Designing a minibinder against CutA

How does a small protein grip a surface that offers few large side chains to hold? This site on CutA, the periplasmic divalent cation tolerance protein of Granulibacter bethesdensis, combines alanine-rich helices with a little leucine and methionine, scattered charges and loops of exposed backbone. A binder has to accommodate greasy and polar chemistry side by side.

The target sequence is: MTEEKPVVVYATCADEEEARRIGRALIEACLAACVNMRPHTAIYRWNGQIEEGAEFGLLIKTTASQQEAAMALIRQMHSYELPGILCLHVAGGDPAYLQWICDNAGGQR

The starting minibinder, 87 residues long, is: SELRRRLEAMSNEELRAFILEMIREVERRLREAKERASGGDEEIKAEIERLEIALVILKVFYGHLEAGKFTESHRASAIQFLDSYLQ

Co-folded model of the target and the binder:
């Protein structure tokens, strides 16, 4: 409770429906305070070819204590064999917003 | 809620057992729904999706309980999920 630290988990999804399914599940499981969904174009090398495709990104506002469970949920639900899942440290931010993340990334106590 | 109060009164050991029973029940319902799905029924497909999502969430919490990694934050989250899911 004290010393809880906000983090952002970033995940890429194949499409909007997958991103929404995973995002809703994170909220339902009380493993994130907020999930932002964004379309993007990915450019990457795959099987020796440079590929370009539409994907959806998830920015998941959660905490250090929740991030392992959040990433486990994402991995279990993900359609990709090798999903992009990163945990990003928050170097700083608006104190009220950082506190809001910490207060709202879990179940009601 | 009455359910929430009962969940909050459980030890982590009791909660682990409750979650395991929930996993077994959801798995049973999932098998039955998949048997009925041969005709392409959209209502059954939606039920299967809801059951699959619940199962993943339950298994994540159960795994943390088994591994000894179940924090007070995880406990609060699991109780909130269970209270909402079973209402």
């Amino acid at each position: 409770m004290t010393e809880e630290k906000p983090v952002v988990v970033y995940a890429t999804c194949a499409d909007e429906e997958e991103a929404r399914r995973i995002g809703r599940a994170l909220i339902e499981a009380c493993l994130a305070a907020c999930v932002n969904m964004r379309p993007h174009t990915a450019i990457y090398r795959w099987n020796g070819q440079i590929e370009e495709g539409a994907e959806f990104g998830l920015l998941i506002k959660t905490t250090a204590s929740q991030q392992e469970a959040a990433m486990a949920l994402i991995r279990q639900m993900h359609s990709y064999e090798l999903p992009g899942i990163l945990c990003l440290h928050v170097a700083g931010g608006d104190p009220a917003y950082l506190q809001w993340i910490c207060d709202n990334a879990g179940g009601q106590r | 809620s009455e359910l929430r109060r009962r969940l909050e009164a459980m030890s982590n050991e009791e909660l682990r057992a409750f979650i395991l029973e929930m996993i077994r029940e959801v798995e049973r319902r999932l098998r039955e729904a998949k048997e009925r799905a041969s005709g392409g029924d959209e209502e059954i497909k939606a039920e299967i999706e809801r059951l699959e999502i619940a199962l993943v969430i339950l298994k994540v919490f159960y795994g943390h309980l088994e591994a000894g990694k179940f924090t007070e934050s995880h406990r609060a989250s699991a109780i909130q999920f269970l209270d909402s899911y079973l209402q």

All structures and binding effects here are computed rather than measured, and may be mistaken.

The binder initially lays helix 3 against the target's helices, while helix 4 reaches toward target Cys30, Ser65 and Gly107. Each mutant is made from, and compared with, the best design so far, called the incumbent. Residues belong to the binder unless marked as the target's.

What does E49K/A76Q do? Predicted affinity falls sharply. Glu49 on helix 3 forms a salt bridge with target Arg21, whereas lysine finds no lasting partner, plausibly because the two positive charges repel. Gln76 on helix 4 also fails to engage, and the binder shifts position. Neither replacement can be blamed alone.

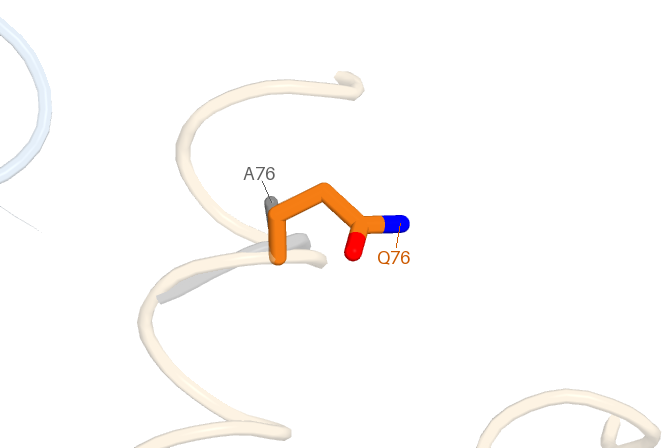
A76Q, with the old binder laid onto the new pose: old side chains are gray, new ones orange and target residues blue, though none is near enough to appear here. Throughout, dashed lines are the polar contacts of just the one model drawn; the description keeps to bonds found in a majority of the models.

How does E49Q/H74Q/S77A fare? It is predicted to be very damaging. Gln49 still touches target Arg21 but cannot form the salt bridge. Ala77 lacks the hydroxyl that bonds to target Gln66 and the backbone of target Cys30. Position 74 switches its backbone hydrogen bond from target Ser65 to target Gly106, and the binder moves.

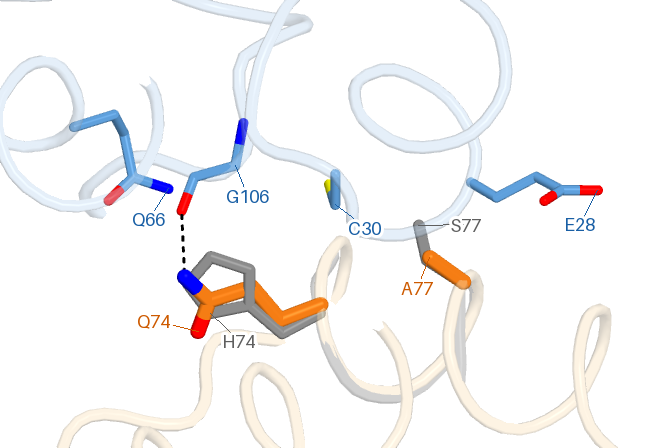
S77A and H74Q near target Cys30, Gln66 and Gly106, overlaid in the new pose.

What about I53L/V60A/F81W? Predicted affinity drops steeply. In the incumbent, Ile53 meets target Arg21 and Met77, Val60 covers target Ala69, Ala72 and Leu73, and Phe81 rests on target Ala29. The mutant cannot be placed reliably, so disrupted packing is only a guess.

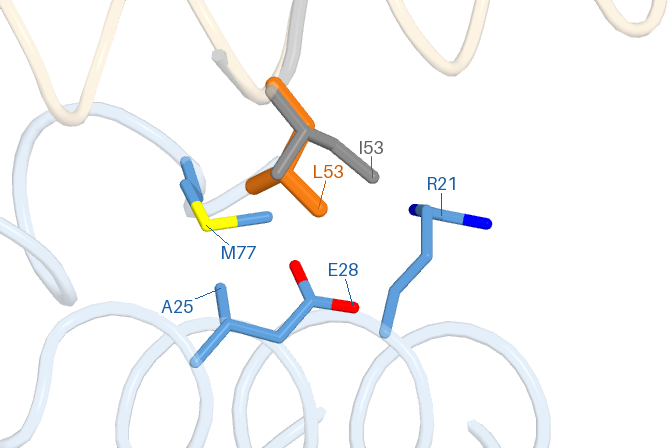
I53L laid onto the earlier pose, near target Arg21, Ala25 and Met77.

Does V56W/H64R/A76F help? No, predicted affinity falls. Arg64 gains a salt bridge to target Glu68, and Phe76 lies along target Gly106, Gly107 and Arg109. Yet where valine touches target Leu73, Gln76 and Met77, Trp56 keeps only the methionine. The large ring may fit poorly here.

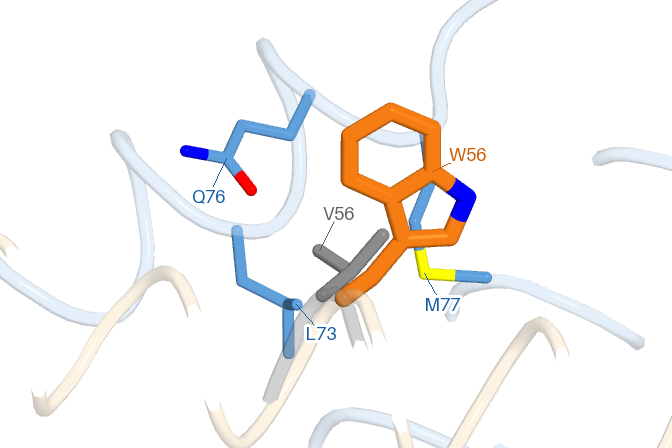
V56W beside target Leu73, Gln76 and Met77.

What happens with V56A/F81Y? Predicted affinity rises, and this mutant becomes the incumbent. Tyr81 keeps the ring against target Ala29 and extends to target Glu28, where a polar tip may suit the charged surroundings. Ala56 touches only target Met77, suggesting that valine's wider reach is dispensable. The credit belongs to the pair.

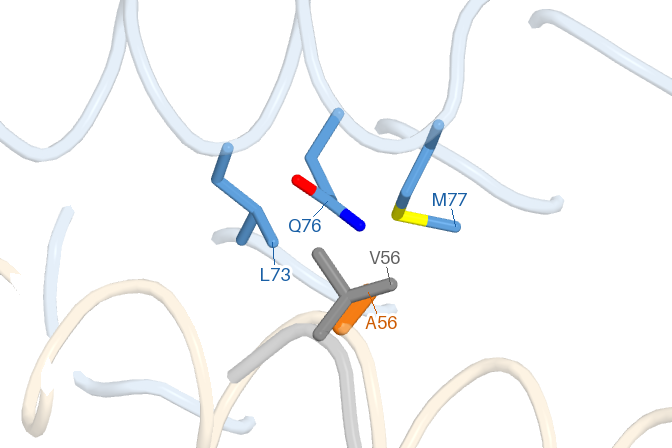
V56A with target Leu73, Gln76 and Met77.

Where does A76S/Q80H lead? It leads to a large fall in predicted affinity. Ser76 hydrogen-bonds to the backbone of target Gly107, which alanine simply rests against, while Ser77 loses its own bond to that glycine. His80 touches target Cys30 and Gly107 as glutamine does. These modest changes do not explain so large a loss.

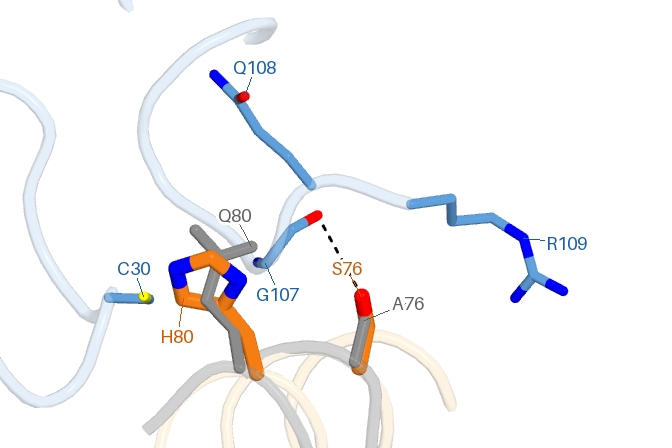
Q80H and A76S near target Cys30, Gly107 and Arg109.

How about L58F/H74M/Q80H? The set is predicted to be tolerated, with no real gain, so the incumbent stays. Position 58 has no lasting target contact either way, and His80 keeps glutamine's neighbors. Met74 trades the backbone bond to target Ser65 for nonpolar contact with target Ala69, while Thr71 takes over that bond, perhaps compensating.

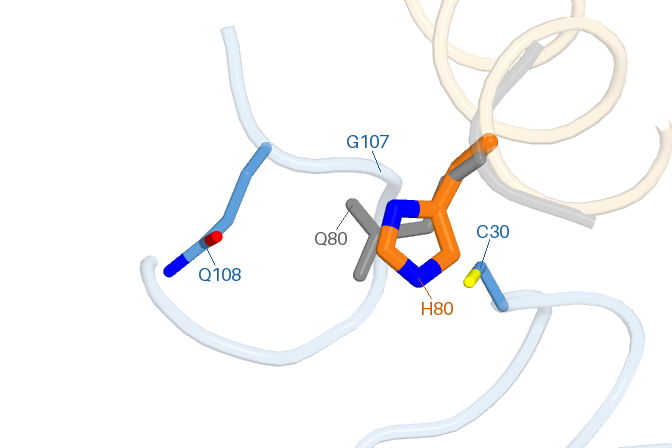
Q80H beside target Cys30, Gly107 and Gln108.

What comes of H64N/K69R/Y81K? It is predicted to be severely damaging, and no dependable bound arrangement emerges. The incumbent sets His64 on target Ala69, pairs Lys69 with target Glu68, and lays Tyr81 over target Glu28 and Ala29. Exchanging both rings for strongly polar side chains may cost useful packing.

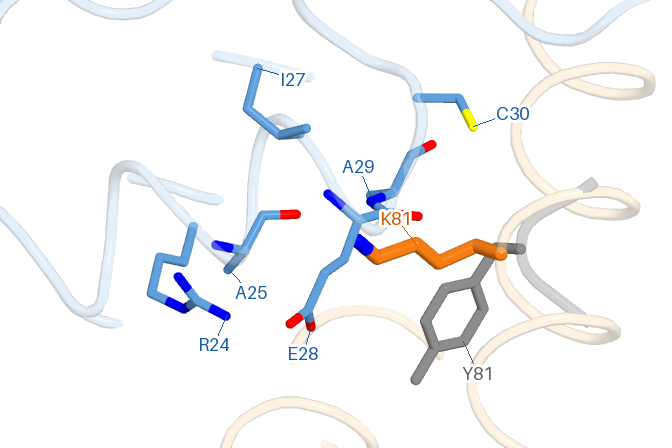
Y81K laid onto the earlier pose, near target Glu28 and Ala29.

Does K69R/S77N/Q80R change the picture? Yes, predicted affinity falls a long way. Arg69 fails to keep the salt bridge to target Glu68. Asn77 gives up serine's hydrogen bonds for one to the backbone of target Ser65, and Arg80 leaves target Cys30 and Gly107 for target Gly106. The longer side chains may unseat helix 4.

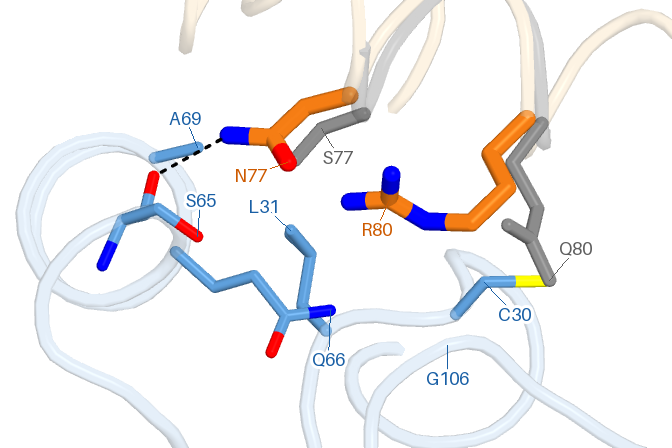
S77N and Q80R near target Cys30, Ser65 and Gly106, overlaid in the new pose.

What is the effect of H64L/K69R/H74M? It is predicted to be advantageous, and all three replacements are carried forward. Leu64 extends histidine's contact with target Ala69 to target Glu68, which Arg69 both lies against and pairs with by charge. Met74 also reaches target Ala69, as Thr71 again inherits the bond to target Ser65. A nonpolar cover over the alanine is a plausible benefit, although no replacement is tested alone.

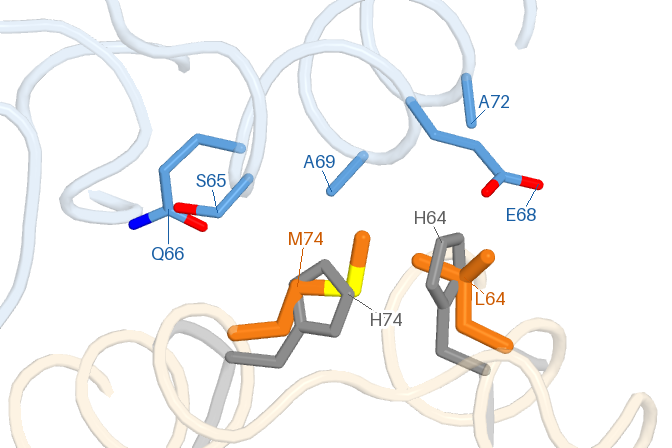
H74M and H64L around target Ser65, Glu68 and Ala69.

How does R4Y/A56L/F61M compare? Predicted affinity is far lower. Tyr4 on helix 1 loses arginine's hydrogen bond to the backbone of target Gln108. Phe61 spans target Ala29 and Leu31, but Met61 only grazes the alanine, suggesting that a flexible chain is a poor substitute for the flat ring. Leu56 reaches nothing beyond target Met77.

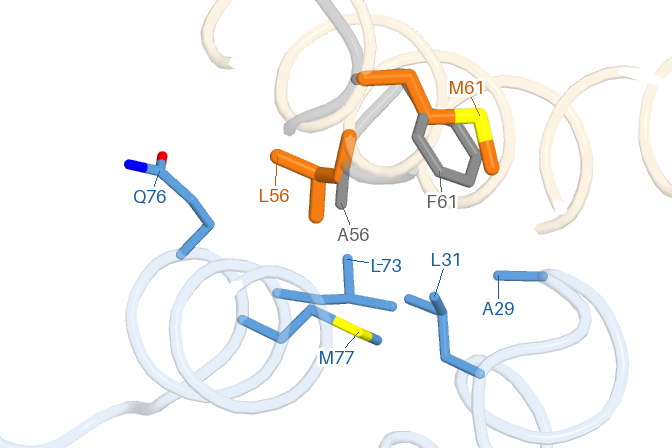
A56L and F61M near target Ala29, Leu31 and Met77.

And I53W/F61M? This pair is predicted to be highly damaging. Ile53 sits on target Arg21 and Ala25, whereas the bulkier tryptophan lies over target Arg24, Ala25 and Glu28. Met61 loses hold of target Ala29 and Leu31. Neighboring Ile57 and Val60 shed some packing too, so helix 3 may sit less snugly.

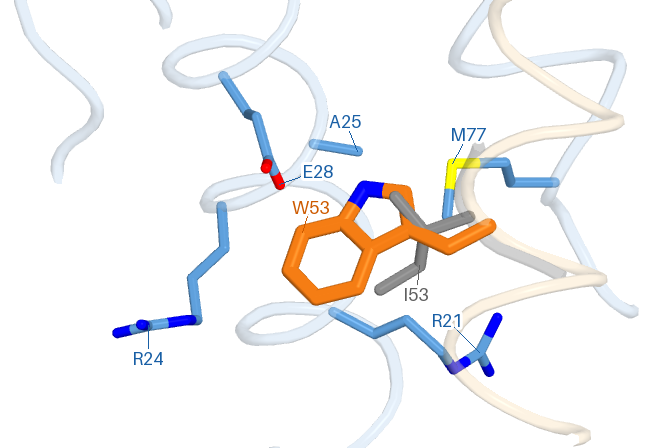
I53W among target Arg21, Arg24, Ala25 and Glu28.

What follows from A76F/S77V? Predicted affinity falls heavily. Val77 touches target Cys30, Leu31 and Gln66, but its side chain cannot make serine's hydrogen bonds. Position 76 moves from target Gly107 to target Arg109. Covering polar groups without bonding to them is a likely cost.

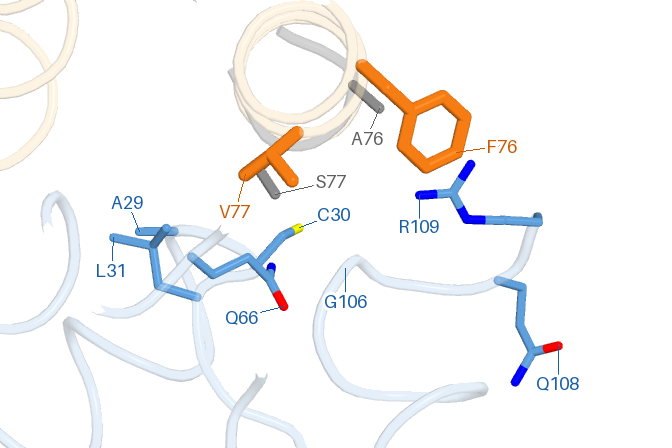
S77V and A76F near target Cys30, Gln66 and Arg109.

Does E42K/S73A/A76S make a difference? Predicted affinity hardly moves, and the incumbent remains. Position 42 is out of contact with either charge. Ala73 loses serine's bonds to target Ser65 and Arg109 but bonds to target Gln66 through its own backbone. Ser76 leaves target Gly107, and the bonds from Ser77 and Arg4 to that loop disappear, so they seem dispensable here.

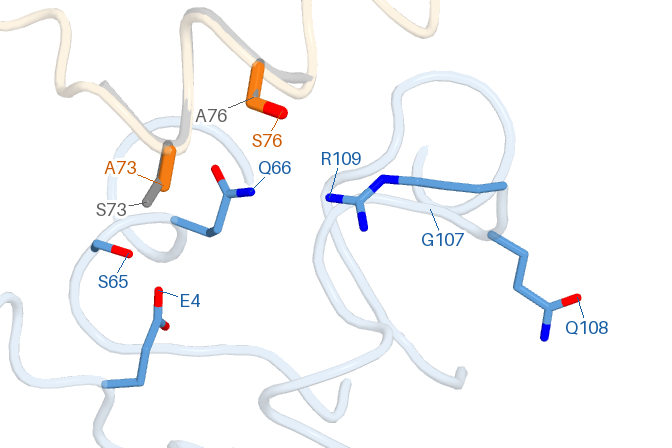
S73A and A76S near target Ser65, Gln66, Gly107 and Arg109.

What does I57V/A76N bring? It is predicted to be tolerated, though it is not kept. The shorter Val57 lets go of target Ala25 but holds target Ala29 and Leu73, which may be packing enough. Asn76 only brushes target Gly107 and Arg109, where alanine rests on the glycine.

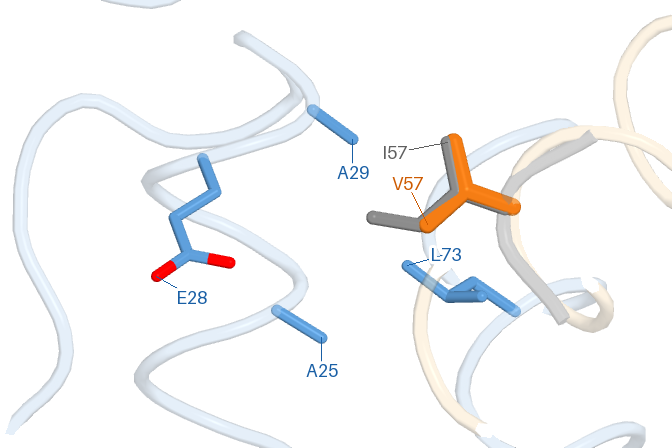
I57V beside target Ala25, Ala29 and Leu73.

How does L64F/R69K/Y81H turn out? Predicted affinity falls. Phe64 adds target Ala72 to leucine's contacts, and His81 adds a hydrogen bond to the backbone of target Glu28. However, Lys69 disengages from target Glu68, and Thr71 loses target Ser65. These losses in the binder's loop may outweigh the additions.

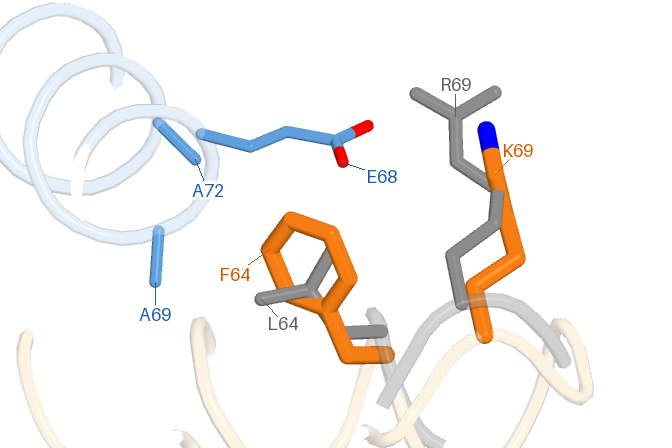
L64F and R69K with target Glu68, Ala69 and Ala72.

What of E49M/I57L/F61E? The combination is predicted to be very damaging. Met49 still touches target Arg21 but offers no opposite charge, and Leu57 loses target Ala25. Glu61 abandons target Ala29 and Leu31, probably because a carboxylate is ill suited to that greasy patch.

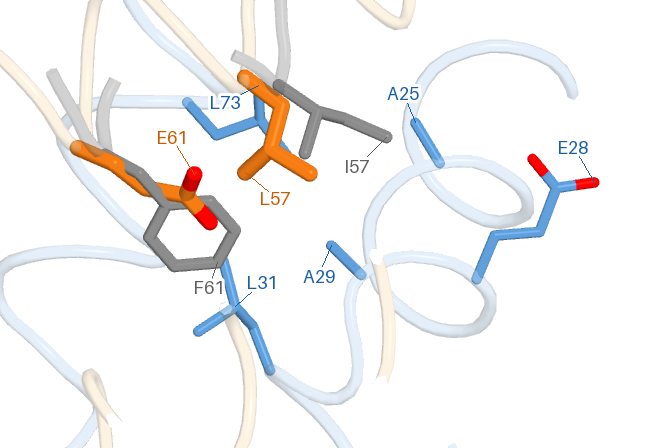
I57L and F61E near target Ala25, Ala29, Leu31 and Leu73.

Is E49D/S77V an improvement? No, predicted affinity drops sharply. Asp49 forms a salt bridge with target Arg21, which the incumbent's glutamate merely leans on, and Glu52 joins in. Val77 stays against target Cys30 and Gln66 without serine's hydrogen bonds. The new charge pairs apparently cannot make up for what is lost.

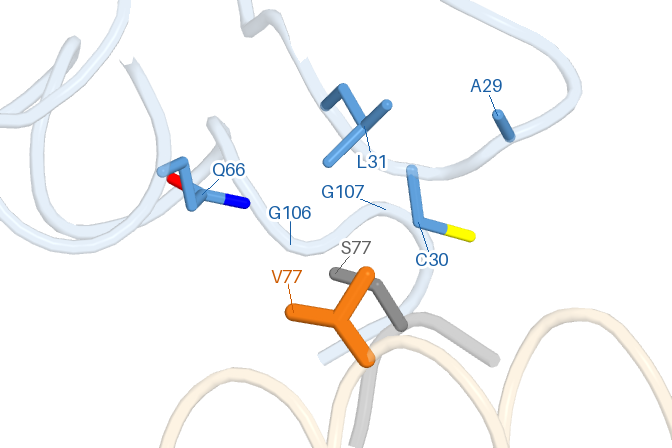
S77V beside target Cys30, Gln66 and Gly107.

What does V60F/F61L/S77L yield? Predicted affinity falls steeply. Phe60 keeps target Ala69, Ala72 and Leu73 but loses target Gln76, despite its size. Leu61 does not hold the ring's patch, and Leu77 exchanges serine's hydrogen bonds for contact with target Gly106. Hydrophobicity alone seems insufficient without a matching shape.

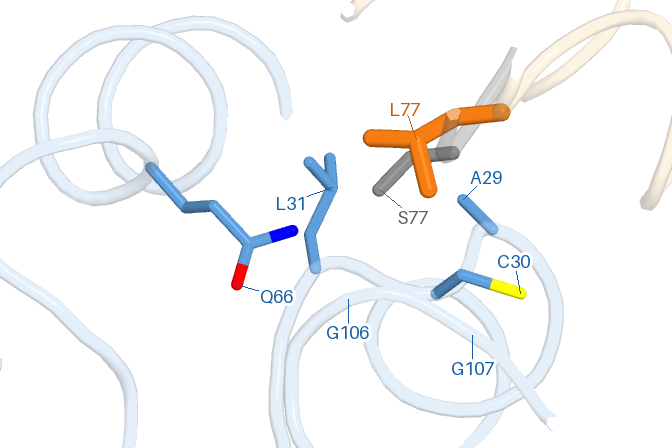
S77L near target Cys30, Gln66 and Gly106.

The best design overall carries V56A/H64L/K69R/H74M/F81Y. Its predicted affinity is far above that of the start, and its interface is modelled with confidence.

Its sequence is: SELRRRLEAMSNEELRAFILEMIREVERRLREAKERASGGDEEIKAEIERLEIALAILKVFYGLLEAGRFTESMRASAIQYLDSYLQ

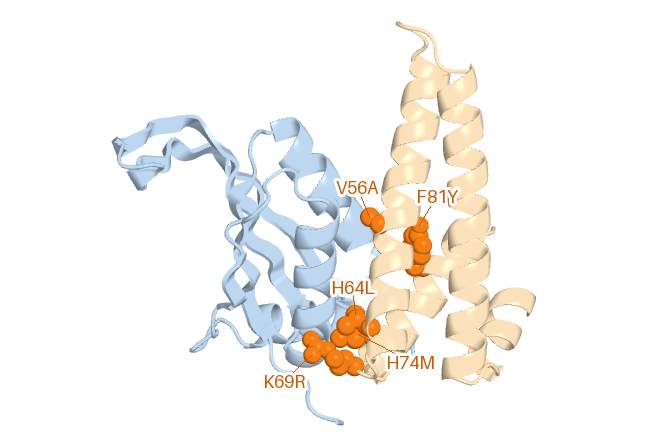
The final complex, with the target pale blue, the binder pale orange and side chains that differ from the start as orange spheres.

What does this target want? The predictions favor a closely fitted nonpolar face on helix 3: Ile53 against target Arg21 and Ala25, a small Ala56 by target Met77, isoleucine or valine at 57, and Val60 over target Ala69, Ala72 and Leu73. They favor the ring of Phe61 on target Ala29 and Leu31, and the small hydroxyl-bearing Ser77 bonding to target Gln66 and the backbone of target Cys30. Every mutant that replaces Phe61 or Ser77 fares far worse, although each carries other replacements too.

Around that core, the favored combination sets Leu64 and Met74 over target Ala69, Arg69 against target Glu68, and Tyr81 on target Glu28 and Ala29, while keeping the acidic Glu49 near target Arg21. The predictions argue against extra bulk at 53, 56, 60 or 76, a charged or nonaromatic side chain at 61, and anything larger or greasier than serine at 77.